Researcher: The target is a bacterial hemerythrin-like domain-containing protein: MQFIVWSDFFSTGINYIDGQHKKLIDIANDFHASVKNNANKSTMFSILNHLVSYAEEHFADEELIMRKAGVSAEHFEYHKDLHEKLTLSVFELNSELERGEPKTLHEIEVFLNDWLIKHILEEDRKMLPYSAKLKNYNPMMN

The starting minibinder is: QLEIDVTVSRTEEFISARIRYRYRGEDRPFYMQGTYDRETGEIDVGDYRDKRILELLKATFLAAIQ

Computed backbone of the complex, before any changes:
């Protein structure tokens, strides 16, 4: 059983972003499984390295889409700051694991939920009012 | 032109490197992280957008393996 299962309740109404969120869910579930199965540190760090790189691409794409949508400057800057804090929180988790600090599976579950699901529900879904015009927007296009 | 900050941490088992970089004229920093396993000699990184940053990460590990 995967820890996080995609639900249409998570949808931002923007297909490109929803696809990236599904991929982030896959990576989060991989990390959760690595902790649950007591994988070695090398395996855990590999998954966190991938999480950082994919999340950074996703955050940059999402910020581009927010600019395209015309959200207020205050909304944009706040959201961008949250994205950087999310990346830095992964670095902190990685450092704790490097130092051998024990983490329970529950603590990892709380982290992943706060990192991904809470951010989607509380912040990314604020894009819903703009979604009709952006449903099929692809930032890889000119 | 890139603005670059590098952070290295070391334990007896691993070396981690984190790079914060920003392209001139852009307000968004990007981050990249990699790890080096001292026992196996394996470098692990995520996907990368800019090969120059990957090469910097590899060079950082070479310098830090003392």
């Amino acid at each position: 059983m995967q820890f996080i299962v995609w639900s249409d309740f998570f949808s931002t109404g923007i297909n490109y972003i929803d696809g990236q969120h599904k991929k982030l869910i896959d990576i989060a579930n991989d990390f959760h499984a690595s902790v649950k199965n007591n994988a070695n540190k090398s395996t855990m760090f590999s998954i966190l390295n991938h999480l950082v790189s994919y999340a950074e691409e996703h955050f940059a794409d999402e910020e581009l889409i927010m600019r395209k949508a015309g959200v207020s400057a205050e909304h944009f800057e706040y959201h961008k700051d949250l994205h950087e804090k999310l990346t830095l929180s992964v670095f902190e988790l990685n450092s704790e694991l490097e130092r051998g600090e024990p983490k329970t599976l529950h603590e990892i579950e709380v982290f992943l939920n706060d990192w991904l699901i809470k951010h989607i529900l509380e912040e990314d879904r604020k894009m819903l009012p703009y979604s009709a015009k952006l449903k099929n927007y692809n930032p890889m296009m000119n | 032109q890139l603005e670059i900050d590098v952070t290295v941490s070391r334990t007896e088992e691993f070396i981690s490197a984190r790079i914060r970089y920003r392209y001139r004229g852009e307000d968004r920093p990007f981050y990249m992280q990699g790890t080096y396993d001292r026992e196996t000699g394996e470098i692990d990184v995520g996907d990368y957008r800019d090969k120059r940053i990957l090469e910097l990460l590899k060079a950082t590990f070479l310098a830090a393996i003392q």

All structures and outcomes here come from computation, and none from measurement.

Does R28H make the binder bind better? Its loop residue R28 forms salt bridges with target E56 and E63.

Modeller: No, predicted binding is worse, and no reliable pose emerges. Histidine is shorter and mostly uncharged, so it probably cannot bridge those glutamates. The starting design remains the parent sequence.

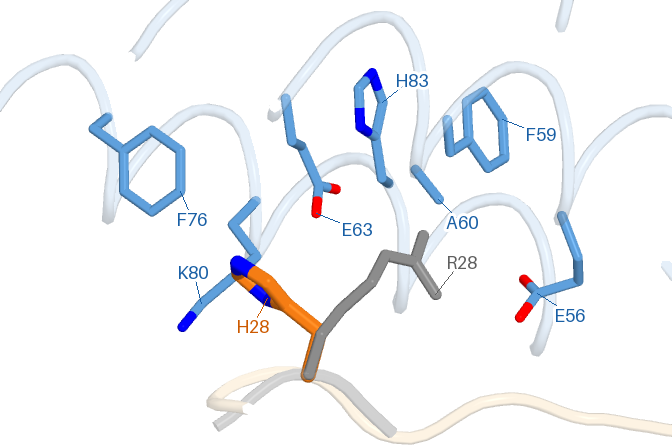
R28H laid onto the parent's pose near target E56 and E63, with the old side chain gray, the new one orange and target residues blue. Each close-up shows one of several predicted models, with close polar atoms joined by dashes; a bond that most other predictions lack is treated as absent in the text.

Researcher: What happens with G46E? The binder's loop glycine only grazes target N49, H50 and S53.

Modeller: Predicted binding weakens, and the binder's placement becomes uncertain. A long, charged side chain may be hard to accommodate so close to the target helix.

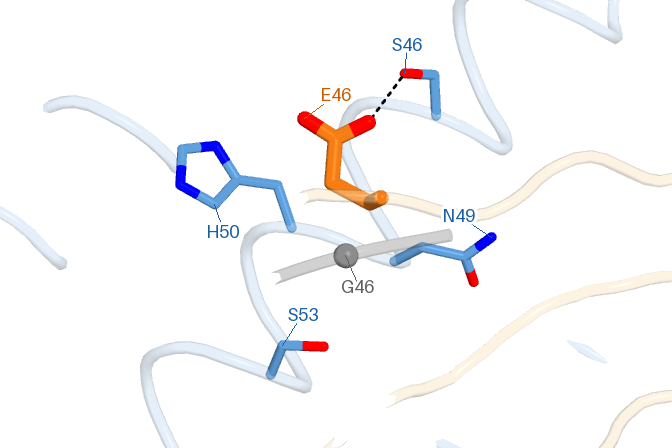
G46E beside target N49, H50 and S53.

Researcher: Would R28N+D37N+G46N hurt binding? Besides those two loop positions, it changes binder D37 on strand 3, which hydrogen-bonds to target S42.

Modeller: Yes, binding is expected to suffer, with no convincing pose. Losing the arginine's salt bridges could contribute, but the three swaps cannot be separated.

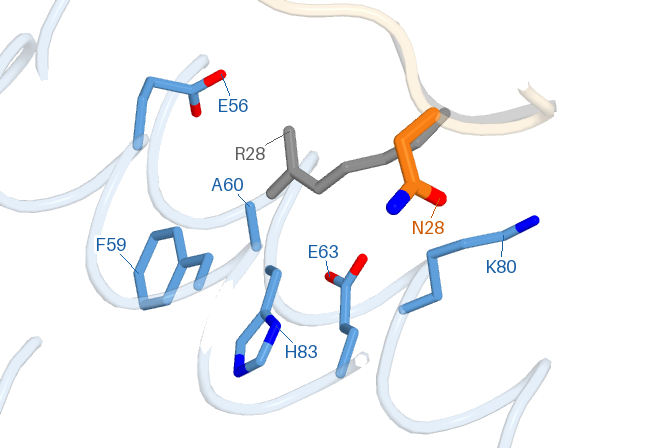
R28N laid onto the parent's pose near target E56 and E63.

Researcher: Does D44S improve things? Binder D44, on strand 4, hydrogen-bonds to target S46 and N49.

Modeller: No, modelled binding is worse, and the complex is poorly defined. Serine may be too short to reproduce the carboxylate's hydrogen bonding.

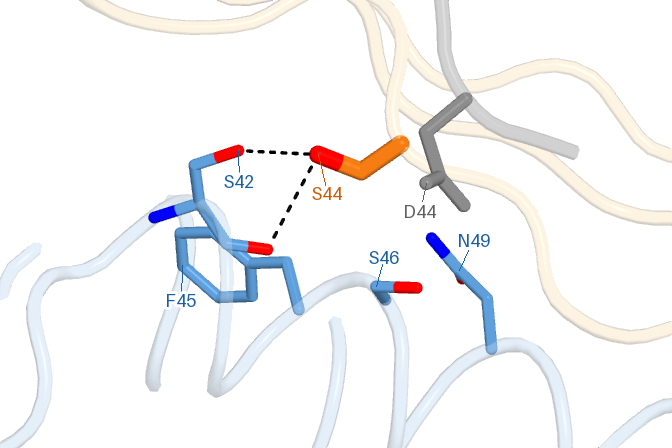
D44S near target S46 and N49.

Researcher: And if we go with S16T? Binder S16, on strand 2, hydrogen-bonds to target E98.

Modeller: Predicted binding improves greatly. Threonine keeps that bond and also packs against E98. Binder R18 gains a salt bridge to E98, while binder R20 loses its bridge to target E84. Threonine's branched side chain suits a beta strand and may steady this one. This becomes the parent sequence.

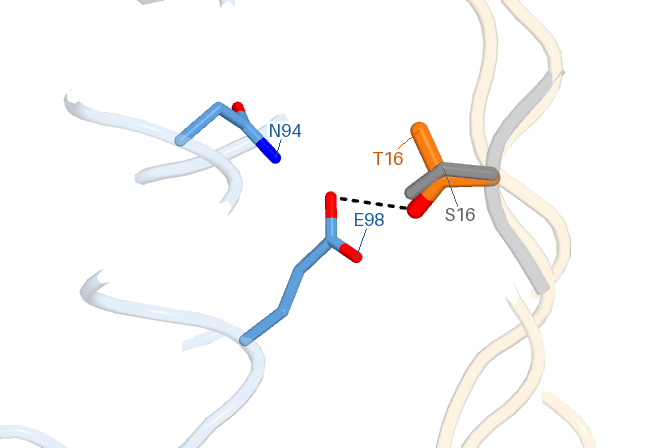
S16T near target N94 and E98.

Researcher: Does R18A+Y31N+D47E do any harm? Binder R18 contacts target F91, S95 and E98. Binder Y31, on strand 3, lies against target E56, E84, T87, L88 and F91, hydrogen-bonding to both glutamates. The backbone of binder D47 bonds to target S53.

Modeller: Yes, predicted binding suffers badly, and no dependable pose remains. Shrinking two large side chains around target F91 is a plausible cause, though no single swap can be blamed.

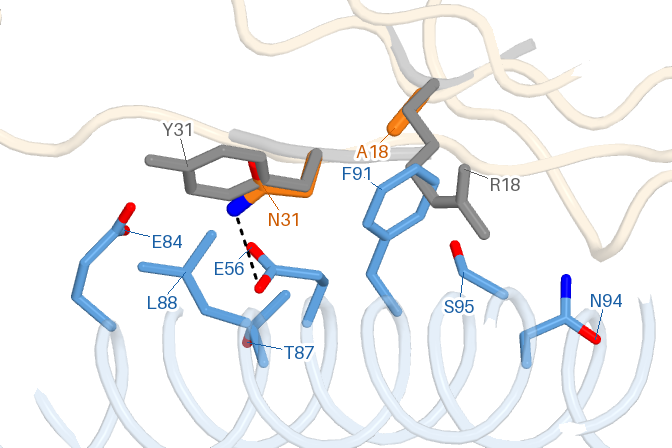
Y31N and R18A around target E84, L88 and F91.

Researcher: Is E13D+G46P+L56E any better? Binder E13 forms a loop salt bridge with target K41, G46 has only its glancing contacts, and binder L56, on helix 1, has no stable contact.

Modeller: Yes, predicted binding goes up. Binder P46 rests against target N49, H50 and S53, while binder D13 and E56 make no lasting contact. Proline may fill the gap and stiffen the loop, but its share is not isolated. Elsewhere, binder T16 and R18 loosen their hold on the target. All three swaps enter the parent sequence.

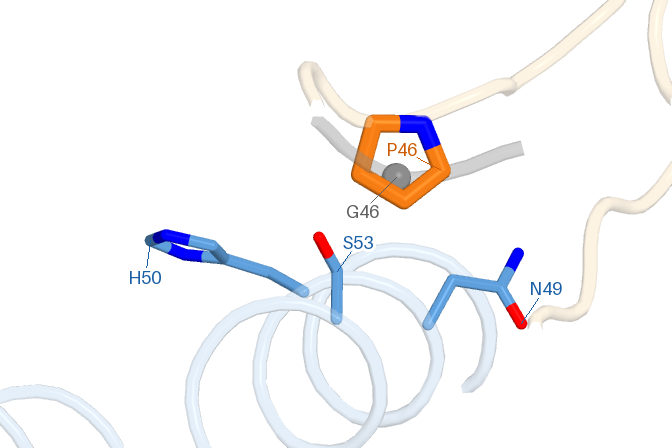
G46P against target N49, H50 and S53.

Researcher: What does P29V do? The binder's loop proline now packs against target E84.

Modeller: Very little; predicted binding is roughly unchanged. Valine only brushes E84, so that contact seems dispensable. The parent sequence keeps proline.

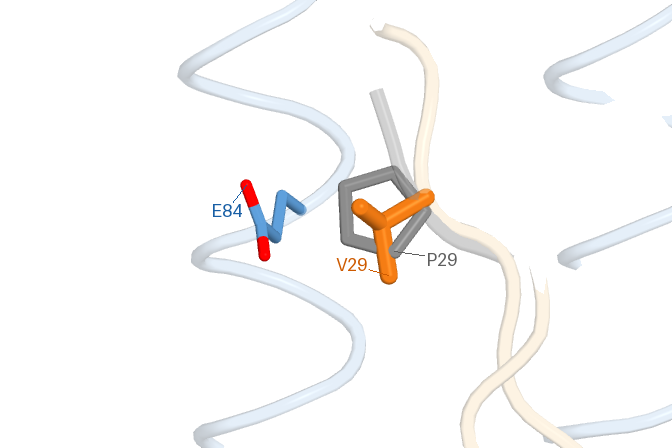
P29V beside target E84.

Researcher: Before I order R49F, does it hurt? Binder R49, in a loop, forms salt bridges with target E57 and D61 and packs against E57 and M140.

Modeller: Yes, computed binding falls sharply, without a trustworthy pose. Phenylalanine offers bulk but no positive charge, which this acidic patch appears to need.

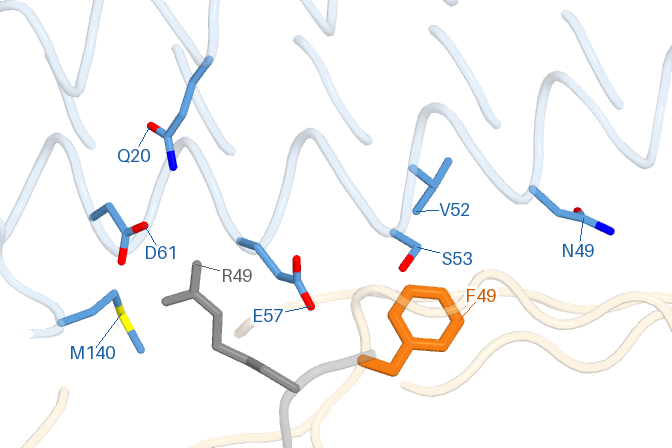
R49F laid onto the parent's pose near target E57, D61 and M140.

Researcher: Does M32T help? Binder M32, on strand 3, leans on target S53.

Modeller: No, it is predicted to bind worse. Threonine hydrogen-bonds to S53, but binder P46 loses its packing with target H50, and binder Y48 with S53. Methionine's longer, nonpolar side chain may fill this space better.

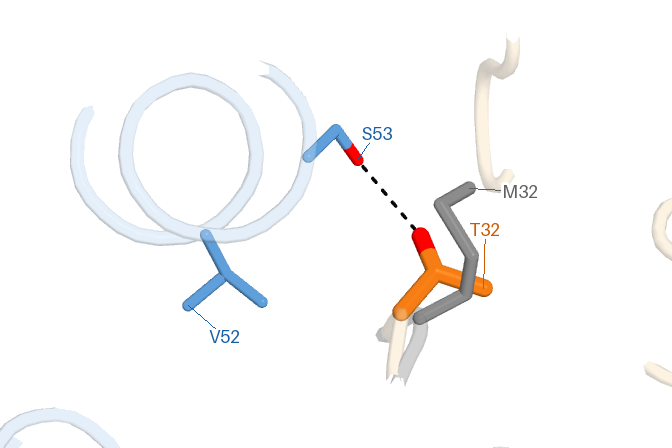
M32T near target V52 and S53.

Researcher: What happens with Q33V? Binder Q33, on strand 3, hydrogen-bonds to target N49 and N94 and touches F91.

Modeller: Predicted binding gets much weaker. Valine packs against target N49, V52 and F91, but its side chain cannot hydrogen-bond. The glutamine amide probably matters because it links two asparagines across the site.

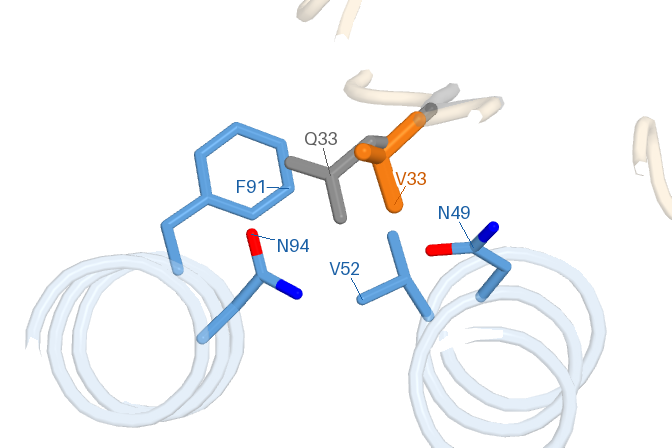
Q33V among target N49, V52, F91 and N94.

Researcher: Is there a cost to T11D? The binder's loop threonine hardly reaches target E98.

Modeller: Yes, modelled binding suffers. Aspartate puts a negative charge near E98, so repulsion may contribute.

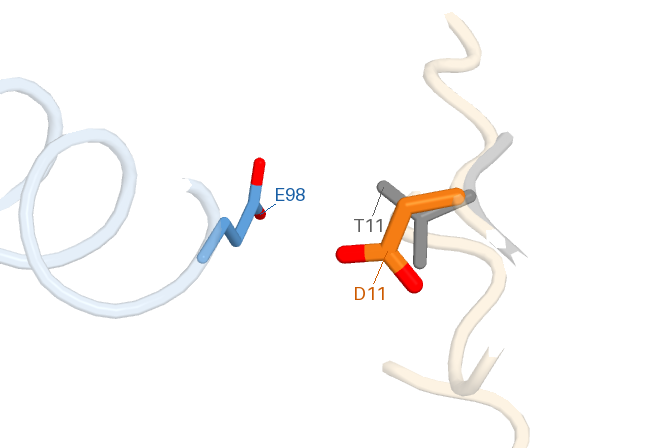
T11D near target E98.

Researcher: Does Y21F+R24P+F30W bind better? Binder Y21 and R24 have no persistent target contact, while F30, on strand 3, packs against target E56 and A60.

Modeller: No, predicted binding stays about the same. Tryptophan keeps both contacts and adds target F59, and the other two stay off the interface. A larger ring seems tolerated, though the swaps could offset one another. None is carried forward.

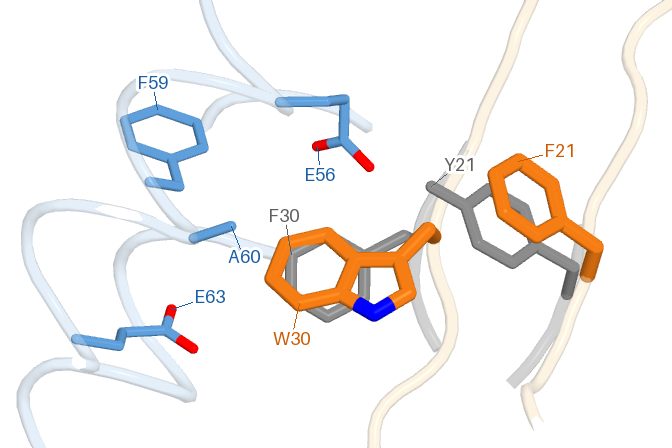
F30W and Y21F, with target E56, F59 and A60.

Researcher: What about F30E, replacing that same ring on target E56 and A60?

Modeller: Predicted binding drops a long way. Glutamate scarcely touches target E56 and loses A60. It likely both removes useful packing and brings negative charge to an acidic surface.

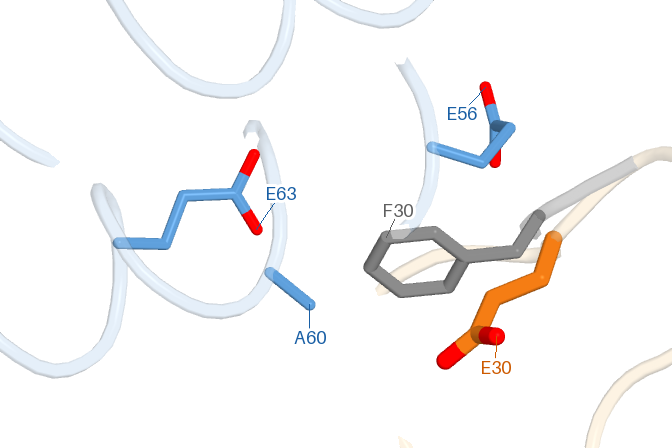
F30E near target E56, A60 and E63.

Researcher: Would T11Y hurt, given binder T11's faint contact with target E98?

Modeller: Yes, binding is expected to weaken. Tyrosine packs against E98 and hydrogen-bonds to it, but binder Q33, T35 and D37 lose contacts with target N94, F45 and S42, respectively. A gain at the edge may disturb strand 3. Since aspartate also fares worse, charge alone cannot explain this position.

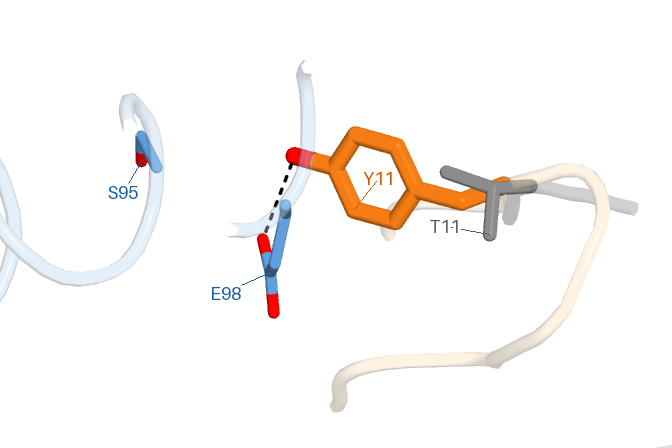
T11Y near target S95 and E98.

Researcher: Does R18L strengthen binding? In the current parent sequence, binder R18 on strand 2 simply packs against target F91.

Modeller: No, predicted binding is far worse, with no credible pose. Leucine could suit an aromatic neighbor, so arginine's reach or charge presumably matters.

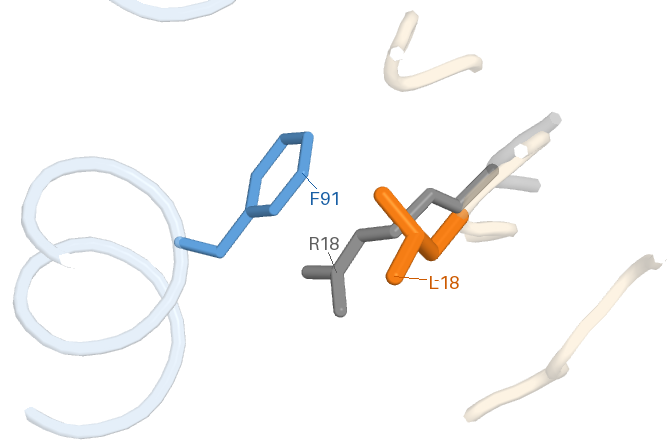
R18L laid onto the parent's pose beside target F91.

Researcher: What happens if R18E replaces that arginine against target F91?

Modeller: Predicted binding gets much weaker, although glutamate still packs there. Binder R28, P29 and F30 lose packing contacts too. Together with leucine, this suggests positive charge is useful near target E98, even though the parent sequence has no steady salt bridge there.

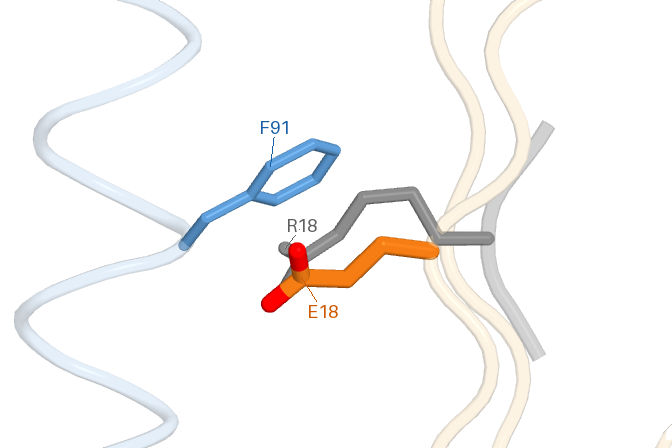
R18E beside target F91.

Researcher: Does T16I set us back? Binder T16 now makes only light contact with target E98.

Modeller: No, it is essentially neutral in the prediction. Isoleucine just grazes target N94 and E98. Both side chains branch at the beta carbon, so shape may count for more than the hydroxyl. Threonine stays.

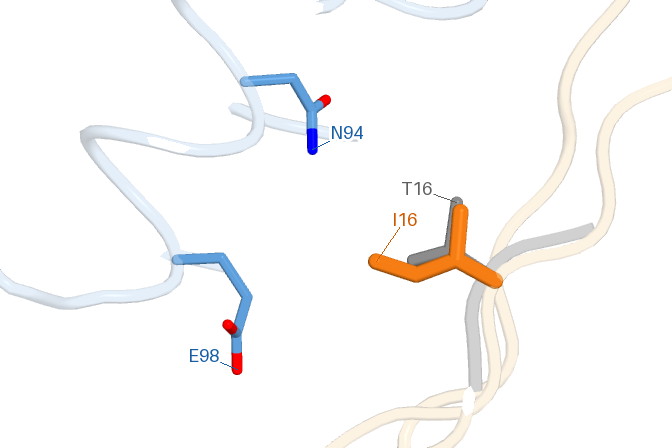
T16I near target N94 and E98.

Researcher: Does Q33I improve binding? It replaces the binder glutamine that bonds to target N49 and N94.

Modeller: No, predicted binding is much worse. Isoleucine packs against target N49, V52, F91 and N94, but both hydrogen bonds disappear. As with valine, extra nonpolar contact apparently cannot replace them.

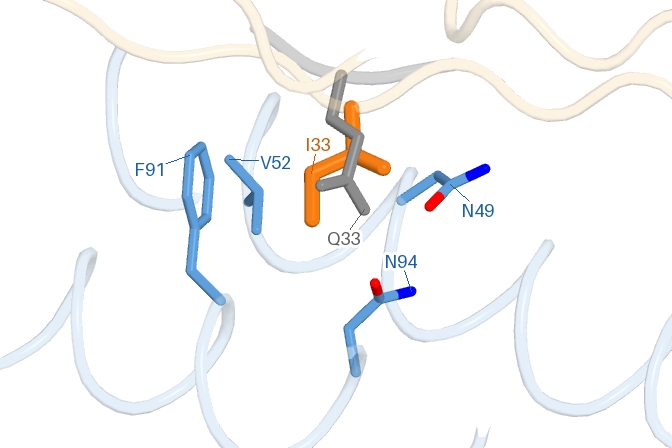
Q33I among target N49, V52, F91 and N94.

Researcher: Which candidate is best overall?

Modeller: The one carrying E13D+S16T+G46P+L56E, which has a confidently modelled interface and is predicted to bind far better than the start: QLEIDVTVSRTEDFITARIRYRYRGEDRPFYMQGTYDRETGEIDVPDYRDKRILEELKATFLAAIQ

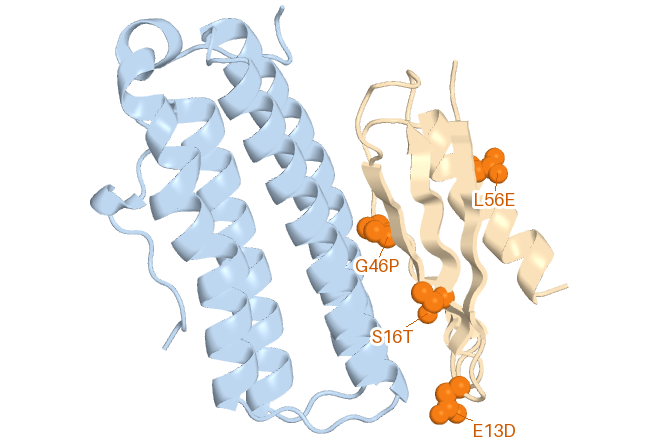
The whole final complex, with the target pale blue, the binder pale orange and side chains that differ from the start as orange spheres.

Researcher: So what does this target want from a binder?

Modeller: The predictions favor a sheet and loops laid across its helices, with polar and nonpolar side chains each in their place. At the center, they favor binder Q33 linking target N49 and N94, a long nonpolar residue at binder 32, and an aromatic ring at binder 30 over target E56 and A60. Binder Y31 packs broadly, including against target F91, and binder F14 covers target F45, though neither is varied alone.

Around that core, they favor arginines at binder 18, 28 and 49, by target F91, E63 and the E57/D61 pair, respectively. They also favor binder D44 bonding to target S46 and N49, and a beta-branched residue at binder 16. Proline at binder 46 fits, but its support comes from a combined change.

They disfavor acidic residues at binder 11, 18, 30 and 46, tyrosine at 11, and trading the polar side chains at 18, 33 or 49 for hydrophobic ones. Added contacts alone do not guarantee better predicted binding.